Student: What is the target, and where does the binder sit?

Tutor: It is a DUF3131 domain-containing protein from Enterobacteriaceae, possibly just one domain of it. The site is a helical surface mixing hydrophobic and polar side chains. Structures and binding effects alike are computed here, not measured.

Student: The target sequence is: GARVAWQYYVNNTQPNGLANAHDGEPWLSLWSVGSYLFAVVAAEQLHIVTAAEGDERIAAALFTLGQLPLNAQGLPAAQYHADTLHILGNPDSSAIGMGRLLTALQTLLWRYPQHAAAVRDLFNQWRVGALISNSPASQAAAPLHHWALA

The starting design, a 69-residue minibinder, is: FEVELRMARQTLEALQKNPDASSPNVLIIIRFFINLLKRIIEMTDSPAQRREAESLLRQFEAIYRRLSQ

Co-folded model of the target and the binder:
Amino acid sequence: GARVAWQYYVNNTQPNGLANAHDGEPWLSLWSVGSYLFAVVAAEQLHIVTAAEGDERIAAALFTLGQLPLNAQGLPAAQYHADTLHILGNPDSSAIGMGRLLTALQTLLWRYPQHAAAVRDLFNQWRVGALISNSPASQAAAPLHHWALA
Amino acid sequence: FEVELRMARQTLEALQKNPDASSPNVLIIIRFFINLLKRIIEMTDSPAQRREAESLLRQFEAIYRRLSQ
Repeated sequence: GARVAWQYYVNNTQPNGLANAHDGEPWLSLWSVGSYLFAVVAAEQLHIVTAAEGDERIAAALFTLGQLPLNAQGLPAAQYHADTLHILGNPDSSAIGMGRLLTALQTLLWRYPQHAAAVRDLFNQWRVGALISNSPASQAAAPLHHWALA
Repeated sequence: FEVELRMARQTLEALQKNPDASSPNVLIIIRFFINLLKRIIEMTDSPAQRREAESLLRQFEAIYRRLSQ
């Protein structure tokens, strides 16, 4: 259950504060980052982690999200190398991944006043409207994680 | 909520410039903004922000209904 899902993130969080997309694989996707953020919120709510640990993990993730190289449209790419944060493969963004990530960030914004400024900085940095330009859905397979239903 | 409203305005403008954008990806983004705007309406203390969010919400919902046929 909840502790098994959380143990995955304990085992797969990079030093930069973002989680790998799959166990032992050194890449991440926008979907997986969104799912990680939901998992942190859930773990705090279930008392699997302390509020201080949750806060630290959220702060590290938000800082690293602000460092992601953006594609020519001003959006995060669908996938990155987990440790170097170089764009992995096609620089196009992913509406599915961005939808997941934006929803997670919105949750952080409204639940954690101390993180609201960092989230809004990301909203200001990213050109979300560019997702409308008929880009095809990301070809990267992101696992559907049910953990972050909140 | 000025940042959120600016993001919503810019995205609505993109939707209006691309009226044939009908992919499932567009619907995901529209759904995000519908939920964002509903939350702003619930939480804001600013009548001006509430009025703008309500206007934007109606427009996103109309586009969503058209595209989800």

The first candidate carries L36N. How does it do?

Tutor: It scores below the starting design, which remains the current lead. In the binder's second helix, L36 rests against target Q106. Asparagine keeps that contact, but binder I29 loses target I132. Although glutamine has a polar tip, its nonpolar stem probably suits leucine better.

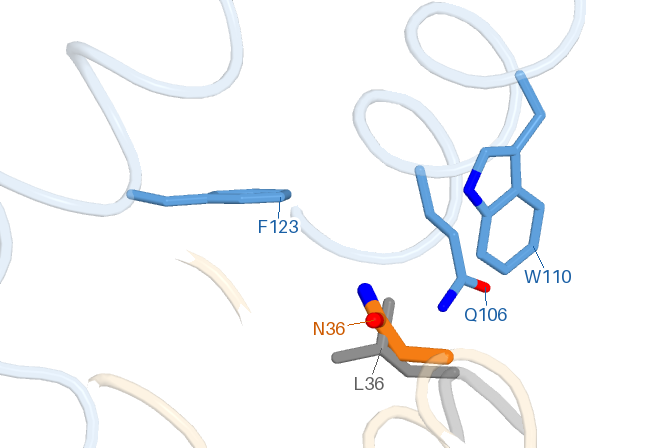
L36N near target Q106, W110 and F123, with the old side chain gray, the new one orange and target residues blue. In every panel, a dashed line is a polar contact in that particular model; the discussion ignores those that don't recur across predictions.

Student: What about E4I?

Tutor: That scores far below the current lead. E4, in the first helix, lies against target L109, R120 and F123 and forms a salt bridge with R120. With isoleucine, the model cannot place the binder reliably. A greasy side chain cannot pair with arginine, so the lost charge is a likely cause.

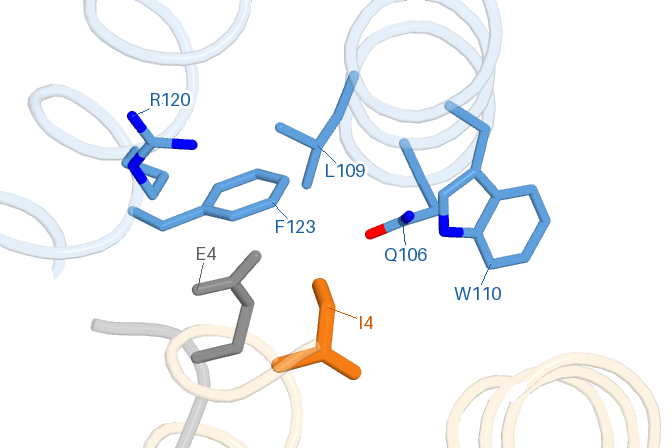
E4I with target Q106, L109, W110, R120 and F123.

Student: And P24E?

Tutor: This candidate scores above the current lead and replaces it. Neither proline nor glutamate at this spot, early in the second helix, holds a lasting contact with the target, so contacts don't explain the gain. Glutamate often suits a helix's positively polarized N-terminal end, which might help.

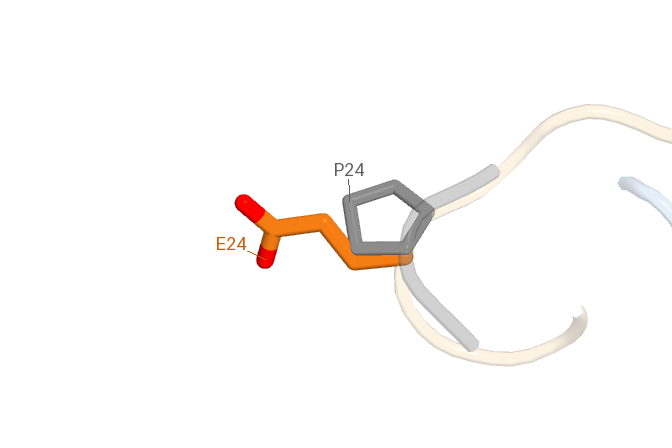
P24E, with no target residue near enough to draw.

Student: How does A14H fare?

Tutor: It comes in below the current lead. A14, in the first helix, sits against target G129 and I132. Histidine keeps both and adds a hydrogen bond to the G129 backbone. The ring may be too bulky where the helices approach closely, and an extra hydrogen bond need not repay that.

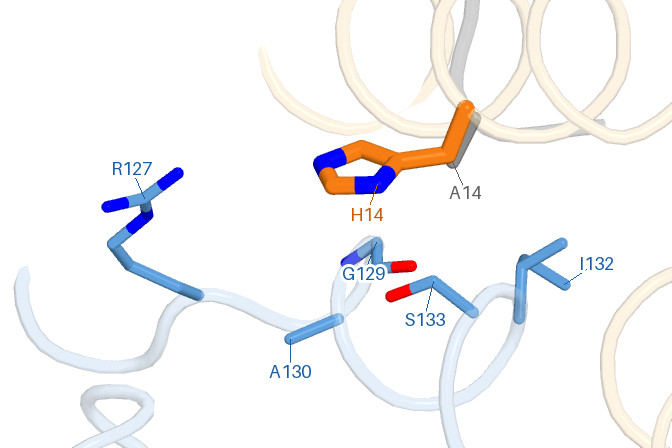
A14H with target R127, G129, A130, I132 and S133.

Student: What does L67K do?

Tutor: It scores level with the current lead and is not kept. Position 67, in the third helix, has no consistent target contact as leucine or lysine, which fits the indifference to a new charge.

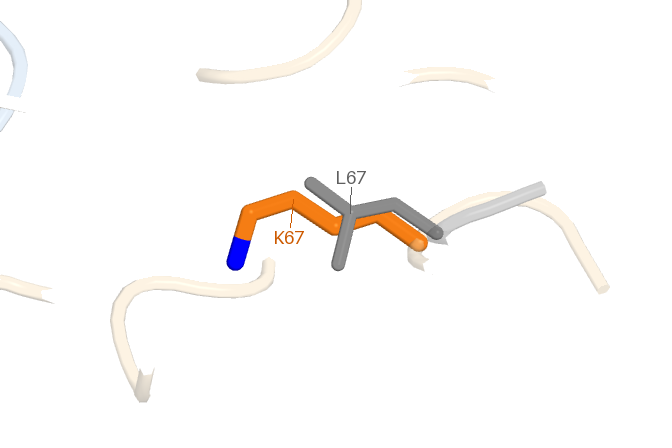
L67K, with no target residue within drawing range.

Student: What about L15E together with M43I?

Tutor: The pair scores far below the current lead. Position 15 in the first helix still meets target I132, and position 43 in the second still meets target W110, but the binder shifts and its A14 loses I132. A charge against isoleucine could be costly, as could swapping flexible methionine for a branched residue. This candidate cannot separate them.

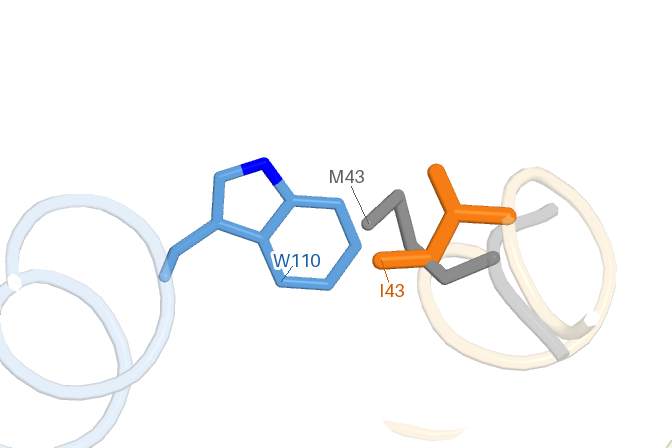
M43I beside target W110.

Student: And L36D?

Tutor: It lands far below the current lead. Where leucine nestles against target Q106, aspartate only grazes Q106 and W110, and binder I28 loses target I96. Both short polar replacements fall behind, suggesting that this position needs nonpolar bulk, with a charge perhaps adding the cost of shedding water.

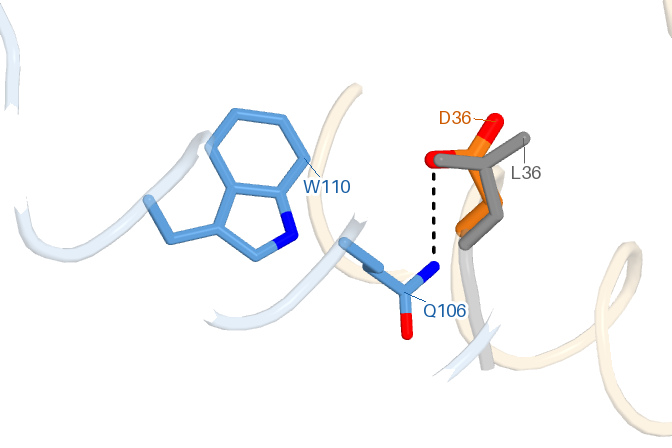
L36D with target Q106 and W110.

Student: How about I28V with F33E?

Tutor: Together they score far below the current lead. In the second helix, residue 28 moves from target I96 to G99, while residue 33 gives up target V128. Binder A21 and V26 gain target I132, and F32 gains a backbone hydrogen bond with Q106, but binder T11 loses G129 and F32 loses T103. Replacing a hydrophobic ring with a charge is the likelier culprit, though neither mutation is isolated.

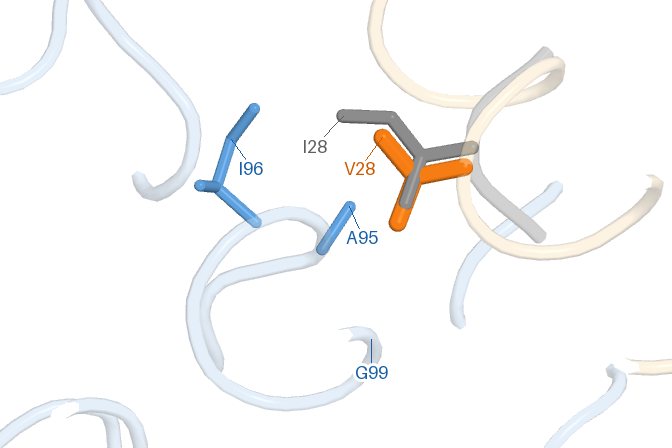
I28V with target A95, I96 and G99.

Student: What happens with V3F and L15Q?

Tutor: This candidate falls far below the current lead. In the first helix, V3 normally touches target R120 and N124, and L15 covers target I132. The mutant has no trustworthy docked arrangement, so its contacts are unknown. Phenylalanine might crowd its neighbors, or glutamine might cover isoleucine poorly.

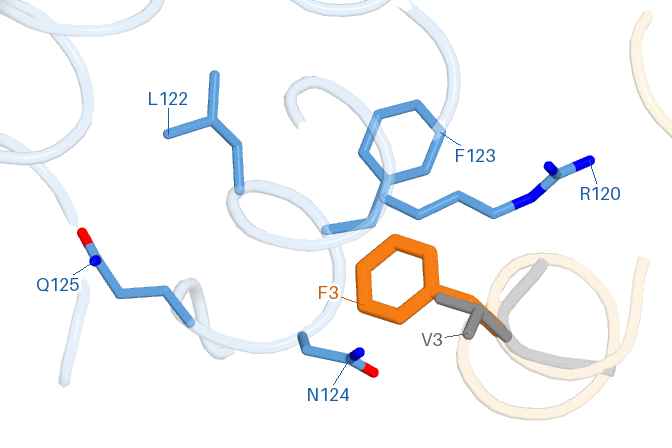
V3F, laid onto the earlier design's pose, with target R120, L122, F123, N124 and Q125.

Student: And M7W with L36V?

Tutor: They score far below the current lead. M7, in the first helix, fits against target F123 and V128, and L36 against Q106, but with these mutations the model settles on no dependable complex. Tryptophan may overfill the first spot, while valine may fall short at the second.

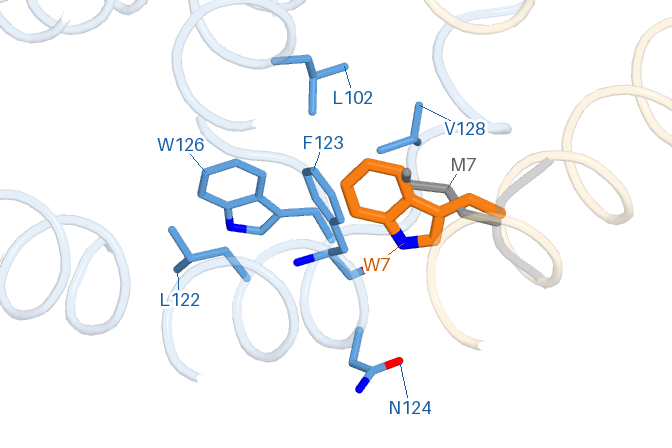
M7W, laid onto the earlier design's pose, with target L102, L122, F123, N124, W126 and V128.

Student: What about A21V with I28V?

Tutor: This pair scores above the current lead, and both mutations carry forward. Loop residue 21 goes from brushing target I132 and N134 to brushing only I132. Residue 28 again trades target I96 for G99, and binder N25 loses target A95. Valine may fit neatly over glycine, which has no side chain, but the credit can't be divided. Since I28V is tolerated here, F33E looks more responsible for the earlier drop.

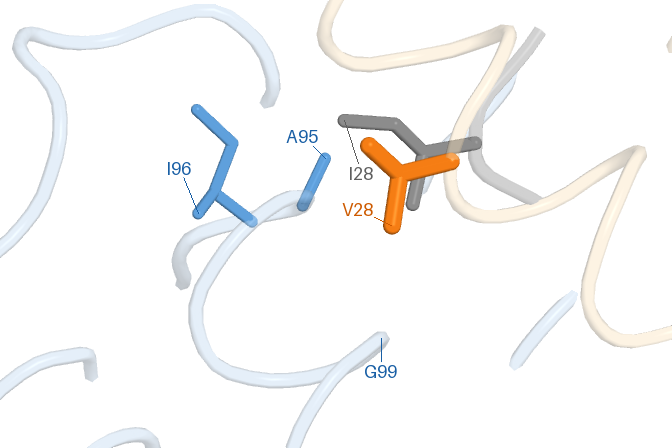
I28V alongside target A95, I96 and G99.

Student: How does N25T do?

Tutor: It scores far below the current lead. N25, near the start of the second helix, now rests on target I96. Threonine meets A95 instead, and binder I29 loses its contact with A95. Branching next to the backbone may be awkward here, though such small contact changes hardly explain so large a drop.

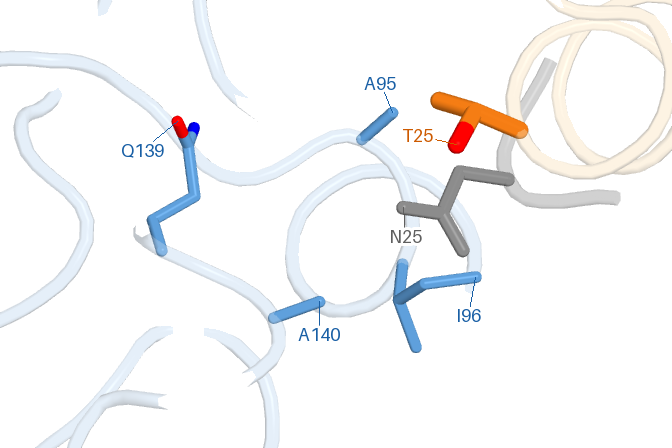
N25T with target A95, I96, Q139 and A140.

Student: And F33L?

Tutor: That one ends up far below the current lead. Phenylalanine reaches target V128, whereas leucine holds no regular contact. The binder shifts, with its V3 losing target R120, E4 losing F123 and I29 losing A95. As with glutamate, the V128 contact disappears, so the ring's size and shape seem to matter beyond simple hydrophobicity.

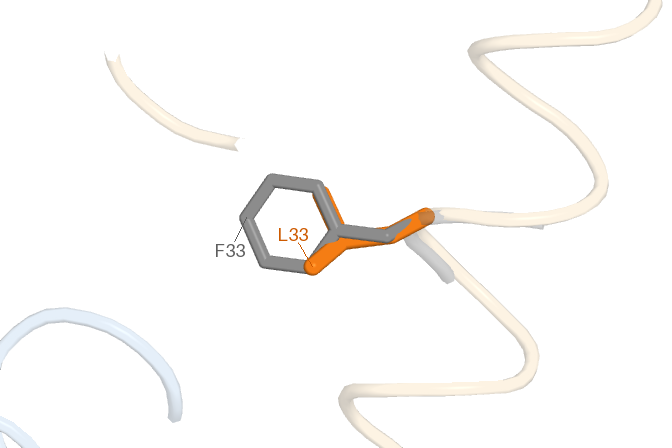
F33L, with the old binder laid onto the new pose and no target residue close enough to draw.

Student: What do F1Y and N25G do together?

Tutor: They score above the current lead and become the new one. Residue 1, at the binder's tip, just skims target R120 either way. Glycine 25 gives up asparagine's packing on target I96, only brushing A95 and I96. Binder E24 now reaches I96, while I29 loses A95. Removing a side chain may let the helix settle more comfortably, consistent with threonine's trouble, but tyrosine could also contribute.

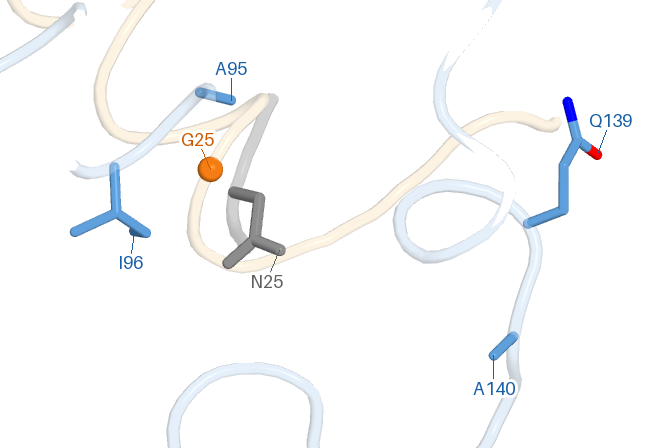
N25G with target A95, I96, Q139 and A140.

Student: How about M7F with R39I?

Tutor: The combination scores below the current lead. Phenylalanine 7 keeps target F123 and V128 and adds L102, while residue 39, in the second helix, stays on target W110. The binder moves: its N18 gains I132 and F32 gains F123, but T11 loses G129 and I132, and V26 loses I132. The ring may wedge the first helix aside, or isoleucine may be a poorer partner for tryptophan than long, cationic arginine.

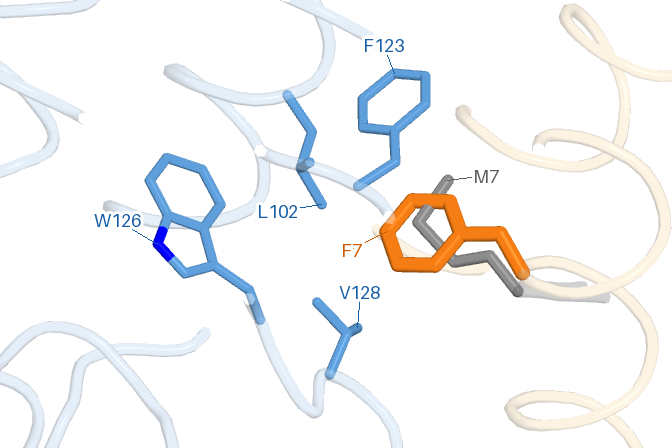
M7F with target L102, F123, W126 and V128.

Student: And V21A with S22R?

Tutor: They score about even with the current lead, which stays. In the loop, residue 21 only glances off target I132 as valine or alanine, and residue 22 has no stable contact as serine or arginine. This hints that I28V matters more than A21V in the earlier gain, although S22R could mask a loss.

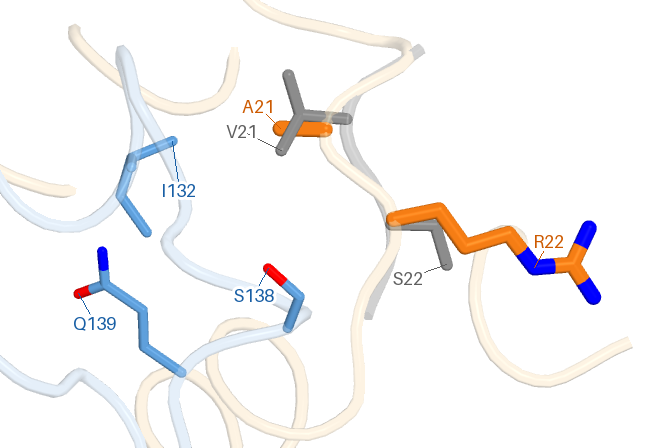
V21A and S22R with target I132, S138 and Q139.

Student: What about I29Y with F32V?

Tutor: This candidate scores far below the current lead. In the second helix, I29 touches target L131; tyrosine adds M98, L102, V128 and I132, plus a hydrogen bond to the V128 backbone. Shrinking F32 to valine keeps target L102 and adds G99 but surrenders T103 and Q106. Binder N18 gains a hydrogen bond to the I132 backbone, while T11 loses G129 and I132, and E24 loses I96. Tyrosine may pry the surfaces apart, or valine may leave a hollow. New contacts evidently don't guarantee a better prediction.

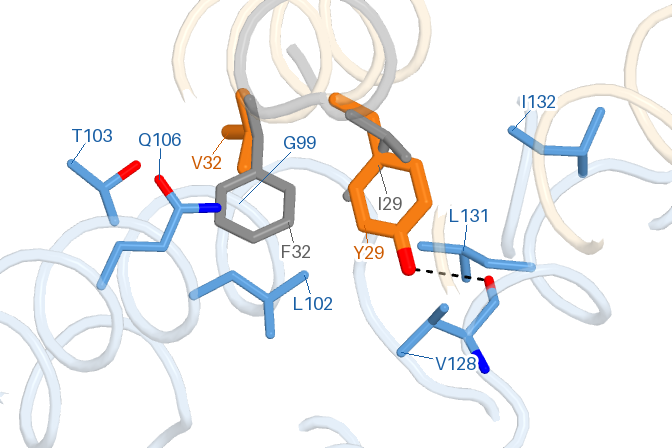
I29Y and F32V with target G99, L102, T103, Q106, V128, L131 and I132.

Student: Which design is best overall?

Tutor: The one carrying F1Y, A21V, P24E, N25G and I28V. It scores far above the start, with a confidently predicted interface. Its sequence is: YEVELRMARQTLEALQKNPDVSSEGVLVIIRFFINLLKRIIEMTDSPAQRREAESLLRQFEAIYRRLSQ

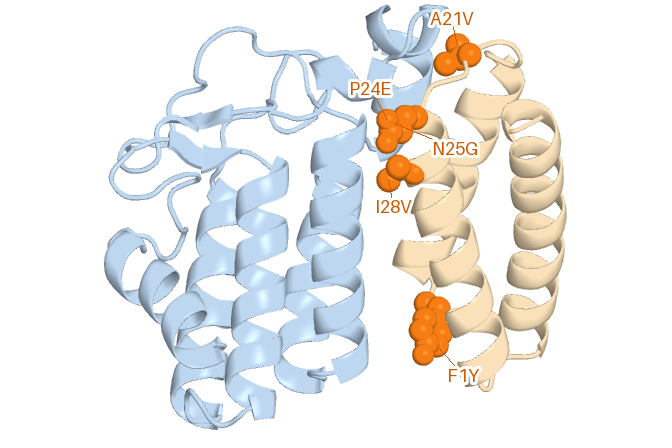
The final complex, with the target pale blue, the binder pale orange and side chains differing from the start as orange spheres.

Student: So what does this target want from a binder?

Tutor: The predictions favor two helices with closely fitted side chains. On the first, binder E4 supplies a negative charge for target R120, R6 hydrogen-bonds to target N124, and small A14 lies with T11 against target G129 and I132. On the second, aromatic F33 reaches target V128, and nonpolar L36 covers target Q106.

Paired mutations give weaker support for keeping binder V3 compact, M7 flexible, L15 hydrophobic, I29 modest in size, F32 aromatic and R39 against target W110. Near target A95, I96 and G99, the favored design combines glutamate at binder position 24 with small residues at 25 and 28.

The predictions argue against removing the charge at binder position 4, putting histidine at 14 or threonine at 25, dropping the ring at 33, and placing short polar residues at 36. They also caution against enlarging a side chain merely to collect contacts when its neighbors may lose theirs.